# Designing a minibinder against a Sphingorhabdus endonuclease

The target was a DNA/RNA non-specific endonuclease from Sphingorhabdus.

Target sequence: MVRSGGYNFSRDFEGRSGPASGELRLQPNQKRSRSAQRNAGKPDRKPSDHGGHLIAREFGGPEIPENHIAQDAKINRGAYRRLENGWKKALKRGKKVEVEIIPKYTGNSRRPDYIEVKYKVNGKPHRTTVPNIRKGK

Starting binder: MRERIRRLLSPENRILFDKFIDKFLEEYRKNKNDPDLTVYYYISEFMDEFEELDENFEELFDALYDLFKSQ

This is the structural model for those sequences.
Amino acid sequence: MVRSGGYNFSRDFEGRSGPASGELRLQPNQKRSRSAQRNAGKPDRKPSDHGGHLIAREFGGPEIPENHIAQDAKINRGAYRRLENGWKKALKRGKKVEVEIIPKYTGNSRRPDYIEVKYKVNGKPHRTTVPNIRKGK
Amino acid sequence: MRERIRRLLSPENRILFDKFIDKFLEEYRKNKNDPDLTVYYYISEFMDEFEELDENFEELFDALYDLFKSQ
């Protein structure tokens, strides 16, 4: 368990990025780590992946390896970004947003198949799943 | 290609697009053959510059992909 940027991060027993959790805030982190991005999900990373953040930089997500996963770039900038925009809007309206973001793996792959997202808005629980597998691949 | 992207953006985000796009295109051109810093990395970095995007993320991604790949 590593605490960084005000968030908790873990690795599973295989050393893969595990759950990231905490209370979100609007505190943009302007730095990016090319190493963390470059290495996320190797060797199981796909050509259309990039090293996506579990906790986005706009929420103060740190530039550590534990906050990065191999994620399909279009899914990252579509479905996942849409979820983050919802959290941003809630925070701007003064609501408390708490998250637990859980990459899910099959076997020994270092590339998650999907991301389970549990969150609370003013204590009301929600959950959703963001896929990371496209059909035909 | 820039006009297609601009039509997908709010007036506020058009200002950010005009401000930053040439910087990101230059960085992409310098690193075009890097196997790890691909077009997908640069699109992701650039999309982080936008404020409050509309629900057309996938269309915006595709338009940006075409712009970056044209370099």

All structures and binding outcomes here were computed, not measured in experiments.

## Step 1: F61H

F61H, in the binder's fourth helix, was predicted to bind worse than the starting design, which remained the incumbent, or best so far. Neither could be placed reliably on the target, so no contacts explained the result. Histidine has a smaller, more polar ring than phenylalanine, and the lost nonpolar surface may have mattered.

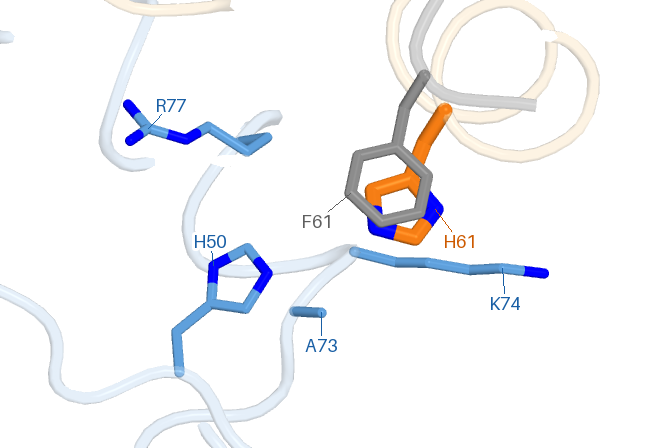
F61H, with the old side chain in gray, the new one in orange, and target H50, A73, K74 and R77 in blue. In every panel, a dashed line is a polar contact in that particular model; the text counts only contacts that most of the models share.

## Step 2: D48E+E51K+E52L+E55D

D48E+E51K+E52L+E55D ranked lower than the incumbent. It lengthened an acid in the third helix and, in the following loop, reversed one charge, removed another and shortened an acid. The binding geometry was uncertain, but losing negative charge may have suited this arginine- and lysine-rich target poorly.

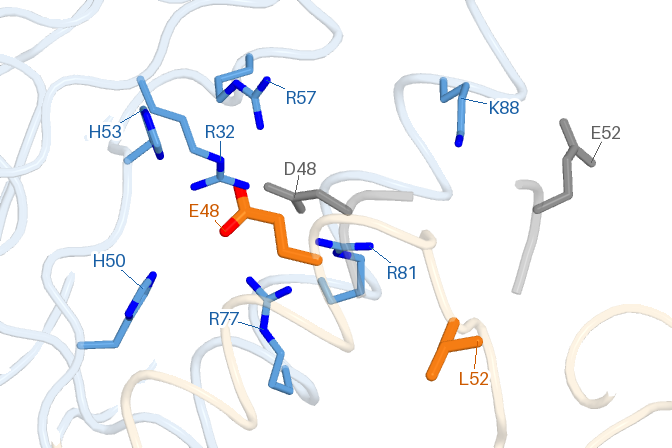
D48E and E52L, with target residues including R32, R57, R77, R81 and K88.

## Step 3: K30E

K30E was predicted to be tolerated, ranking about level with the incumbent, and was not kept. Reversing this charge in the second helix left the binder's placement as unsettled as before.

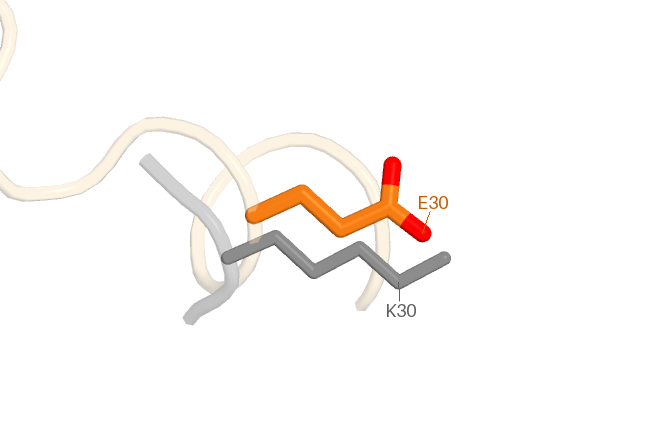
K30E, with no target residue near enough to be drawn.

## Step 4: L37P

The loop replacement L37P was expected to hurt. Proline restricts the backbone and offers less nonpolar reach than leucine. Either could have mattered just ahead of the third helix, though there were no dependable contacts to check.

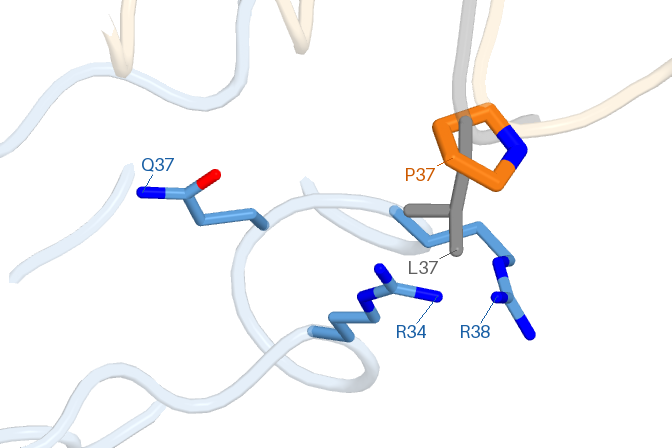
L37P beside target R34, Q37 and R38.

## Step 5: L37S+Y40S+E52W+F57N

With L37S+Y40S+E52W+F57N, the design was less likely to bind, by the model. Bulky side chains in a loop and the last two helices became small and polar, while a loop acid became tryptophan. Lost packing was a plausible cause, but the complex was poorly defined and no replacement could be singled out.

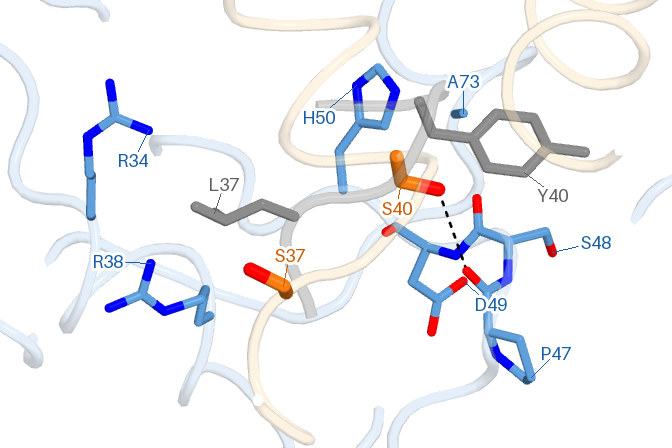
Y40S and L37S, with target residues including R34, R38, P47, S48 and H50.

## Step 6: E58M

E58M was predicted to be damaging. It exchanged a fourth-helix carboxylate for a flexible nonpolar chain. That may have weakened attraction to the basic target, although neither model established a partner for this position.

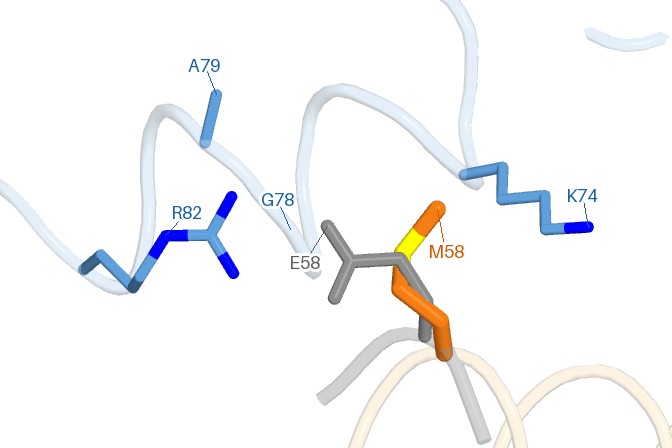
E58M with target K74, G78, A79 and R82.

## Step 7: E52D+L53A+F57W+E58P

The combination E52D+L53A+F57W+E58P ranked lower. It shortened two loop side chains and put a larger ring and a proline in the fourth helix. With no trustworthy contacts, loss of the E58 charge and distortion by proline both remained conjectures.

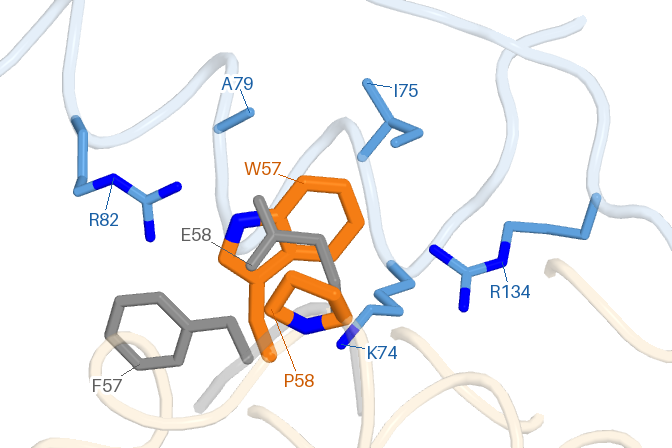
F57W and E58P, with the old binder laid onto the new pose near target K74, I75, A79, R82 and R134.

## Step 8: D34E

D34E, in the loop after the second helix, was predicted to bind worse. Glutamate kept the charge and added one methylene, so length or local backbone preference may have mattered. The uncertain structures could not distinguish these.

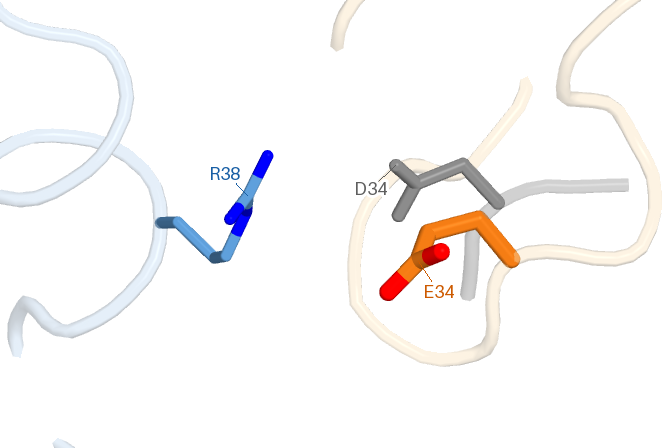
Binder D34E beside target R38.

## Step 9: Y41D+E55P+F57E+E58D

Y41D+E55P+F57E+E58D was expected to hurt. Aromatic residues in the third and fourth helices became acids, a loop acid became proline, and another acid was shortened. No reliable interface emerged, and the result suggested that extra negative charge was not sufficient in itself.

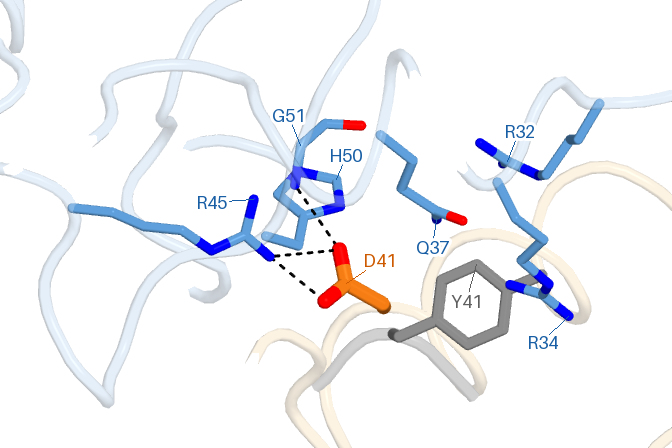
Y41D with target R32, R34, Q37, R45, H50 and G51.

## Step 10: Y40L+F50Y+E55D+D62Q

By the model, Y40L+F50Y+E55D+D62Q made binding less likely. The third helix lost a ring and the fourth a charge, while the loop between them gained a hydroxyl and a shorter acid. Their effects could not be separated or traced to contacts.

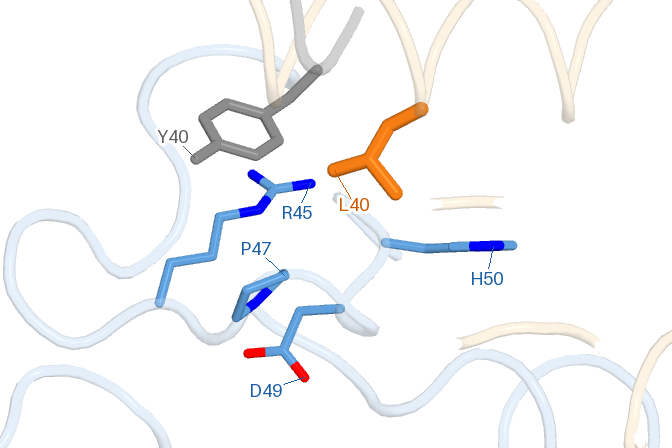
Y40L, with the old binder superimposed on the new pose beside target R45, P47, D49 and H50.

## Step 11: S44Y

S44Y ranked below the incumbent. Tyrosine retained a hydroxyl at this third-helix position but carried it on a much larger side chain. Crowding was a reasonable guess, though the binder's position was too doubtful to demonstrate it.

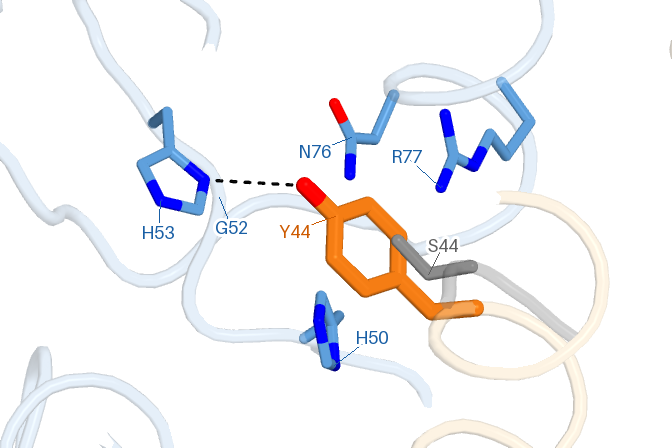
S44Y among target H50, G52, H53, N76 and R77.

## Step 12: F61L

The replacement F61L was predicted to be damaging. Leucine kept this fourth-helix site nonpolar but removed its ring. Contacts offered no explanation, yet together with F61H the result suggested a preference for a broad, largely nonpolar aromatic face.

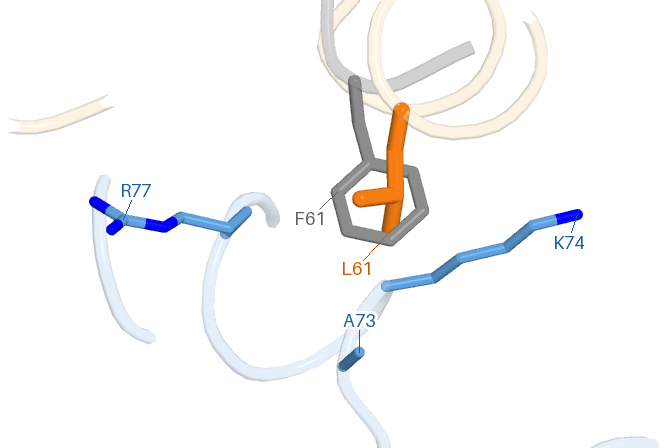
F61L with target A73, K74 and R77.

## Step 13: D34S

D34S was expected to hurt. Serine kept the loop residue short and polar but removed its charge. Since glutamate had also ranked lower, aspartate's particular combination of length and charge may have counted, an inference made without a settled complex.

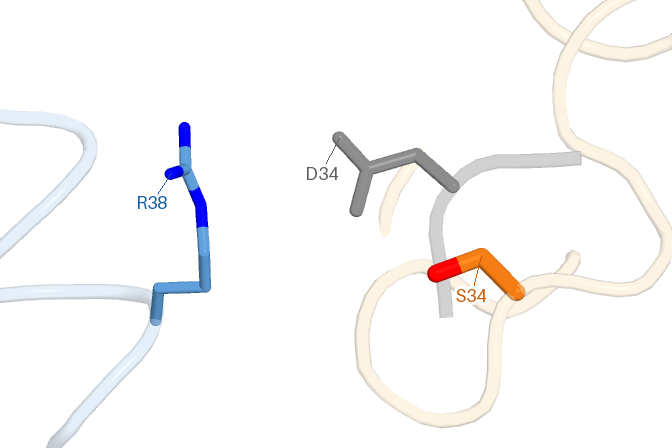
Binder D34S beside target R38.

## Step 14: L37V

The L37V design was predicted to bind worse. Valine is nonpolar like leucine but shorter, and it branches nearer the backbone. As with proline, reduced reach from this loop may have been the cost, although the placement stayed ambiguous.

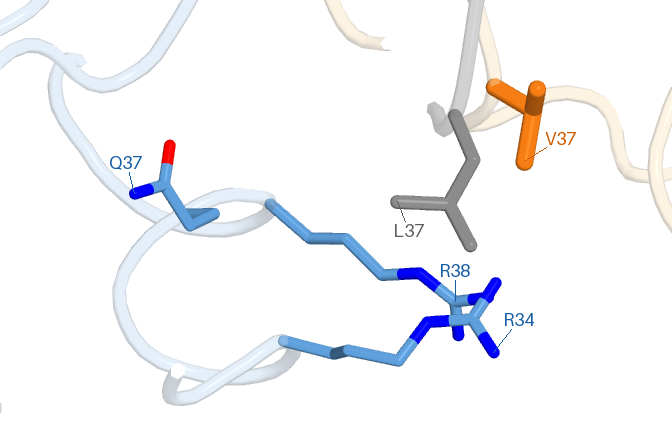
L37V with target R34, Q37 and R38.

## Step 15: F50V+F57L+E58F+D62S

F50V+F57L+E58F+D62S ranked lower. Phenylalanines in the loop and fourth helix became smaller aliphatic residues, and that helix lost two acids. Packing or charge could have been responsible, and no credible contacts decided between them.

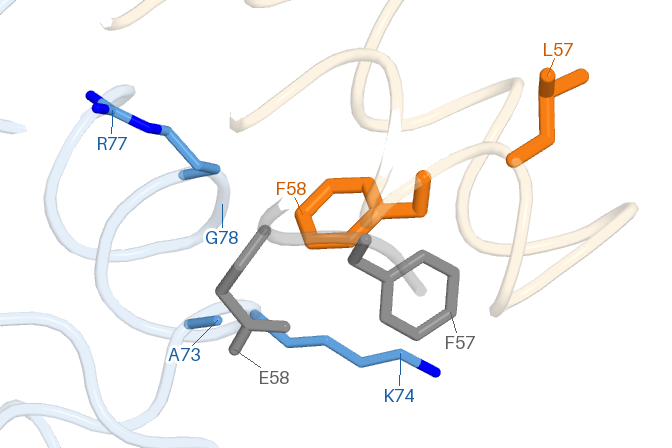
E58F and F57L, with the old binder overlaid on the new pose near target A73, K74, R77 and G78.

## Step 16: F50E

F50E left the design less likely to bind, by the model, so the starting sequence remained the incumbent. Putting a charge in place of a nonpolar ring after the third helix might have disturbed the binder's own packing. No interface was defined well enough to explain it.

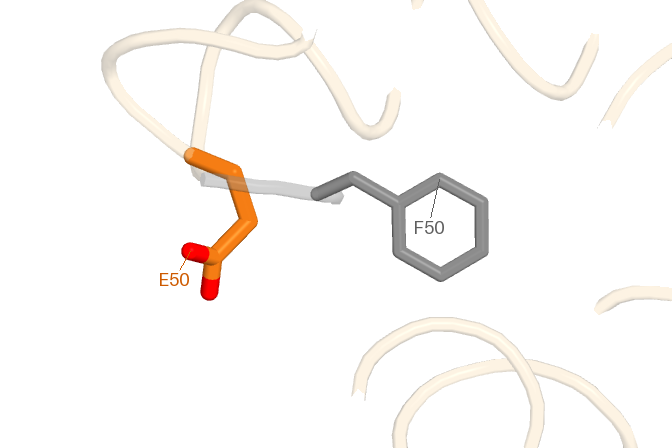
F50E, with the old binder laid onto the new pose and no target residue within drawing range.

## Step 17: F61W

F61W was predicted to bind better and became the incumbent. Whereas the phenylalanine design had no dependable placement, W61 in the fourth helix rested against target A73, K74 and R77 and formed a hydrogen bond to the backbone of target K137.

Tryptophan's broad ring can cover an alanine methyl and the hydrocarbon stems of lysine and arginine, while its NH can donate a hydrogen bond. This combination probably explained the series: histidine offered a donor with less surface, and leucine offered neither a ring nor a side-chain donor.

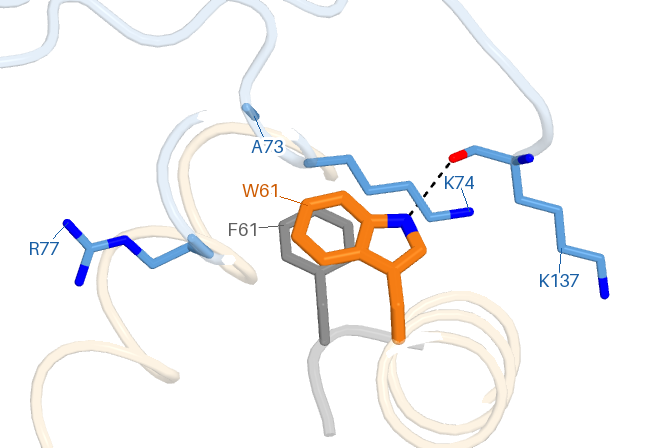
F61W with target A73, K74, R77 and K137.

## Step 18: F24Y+D36Y+L37F+Y41H

Added to the W61 incumbent, F24Y+D36Y+L37F+Y41H ranked far higher, and all four replacements were carried forward.

In the binder's loop, D36 had lain against target R38 and formed salt bridges with R38 and K42. Y36 gave up those bridges but leaned on both side chains, and its backbone hydrogen-bonded to target R45. Binder L37 had only grazed target R34 and R38, whereas F37 settled against R34, Q37 and R38. Aromatic faces pair well with long basic side chains, which may have outweighed the lost charge pairs.

In the third helix, Y41 had contacted target Q37 and H50, and the smaller H41 retained only H50. Position 24, in the second helix, made no persistent target contact with either side chain.

Elsewhere, binder T38 gained contact with target P47, the S44 backbone hydrogen-bonded to target R77, and E45 formed a salt bridge with target R34. Binder S44 and W61 both lost their packing against R77, and W61 lost its hydrogen bond to K137. The large gain belonged to the set, since no variant isolated any member.

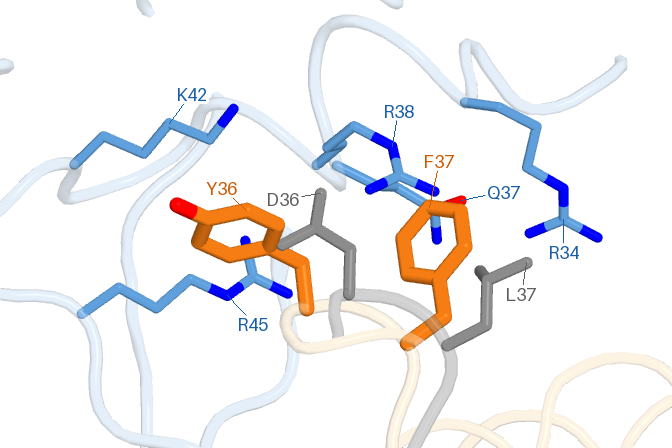
D36Y and L37F with target R34, Q37, R38, K42 and R45.

## Step 19: L53I

L53I was predicted to be advantageous and joined the incumbent. Neither side chain made lasting contact with the target from this loop between the last two helices.

The contacts changed elsewhere. Binder Y40 came to lie against target K137, D48 gained a salt bridge with target R81, and W61 recovered its hydrogen bond to the K137 backbone. The backbone of binder M47 lost a hydrogen bond to R81. Isoleucine's branching may have adjusted the loop and its flanking helices, making the benefit indirect.

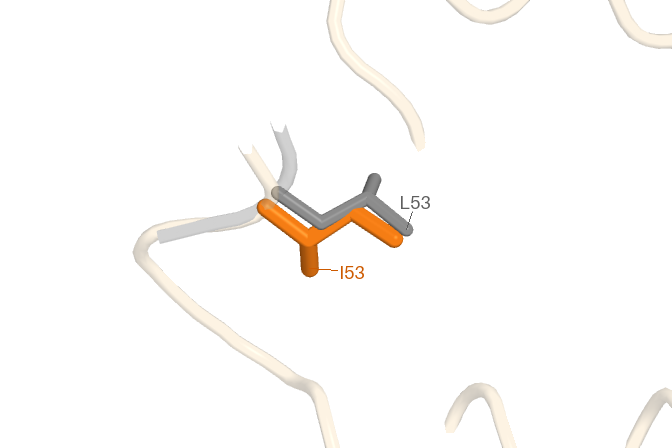
L53I, with no target residue close enough to appear.

## The resulting design

The best design overall carried F24Y+D36Y+L37F+Y41H+L53I+F61W. It ranked far higher than the start, and its interface was predicted with confidence.

Final binder: MRERIRRLLSPENRILFDKFIDKYLEEYRKNKNDPYFTVYHYISEFMDEFEEIDENFEELWDALYDLFKSQ

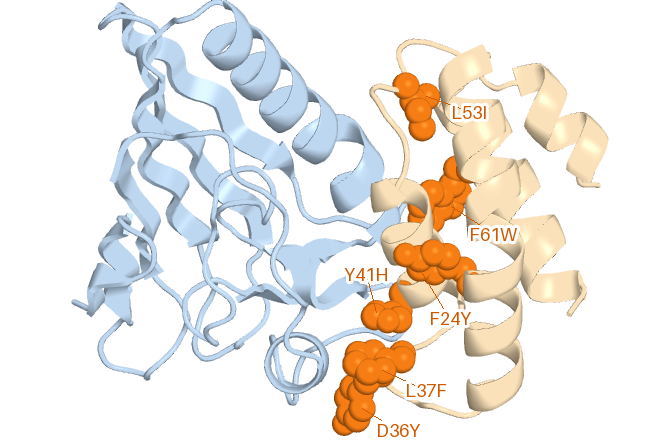
The whole final complex, with the target in pale blue, the binder in pale orange and side chains that differ from the start as orange spheres.

## What this target wants from a binder

The predictions favored aromatic rings laid against the target's basic side chains, with acids placed to meet their charges. Binder Y36 and F37 covered the region around target R38. Binder F57 lay against target K74, R77 and G78, W61 against A73 and K74, and Y40 and Y65 against K137. Tryptophan at binder position 61 was the clearest single preference at the interface.

Among the binder's acids, D48 formed salt bridges with target R32, R57, R77 and R81, and E45 with target R32 and R34. Binder D34, E52, E58 and D66 paired with target R38, K89, K74 and K137, respectively. The small, polar S44 hydrogen-bonded to target H50, N76 and R77. Away from direct contact, isoleucine was favored over leucine at binder position 53.

On the starting sequence, the predictions disfavored smaller side chains at binder positions 37 and 61, tyrosine at 44, glutamate at 50, methionine at 58, and either lengthening or neutralizing D34. Those comparisons came from uncertain complexes, so their structural explanations remained tentative. Overall, the predictions favored well-placed acids alongside large rings, and gave no support to simply adding negative charge.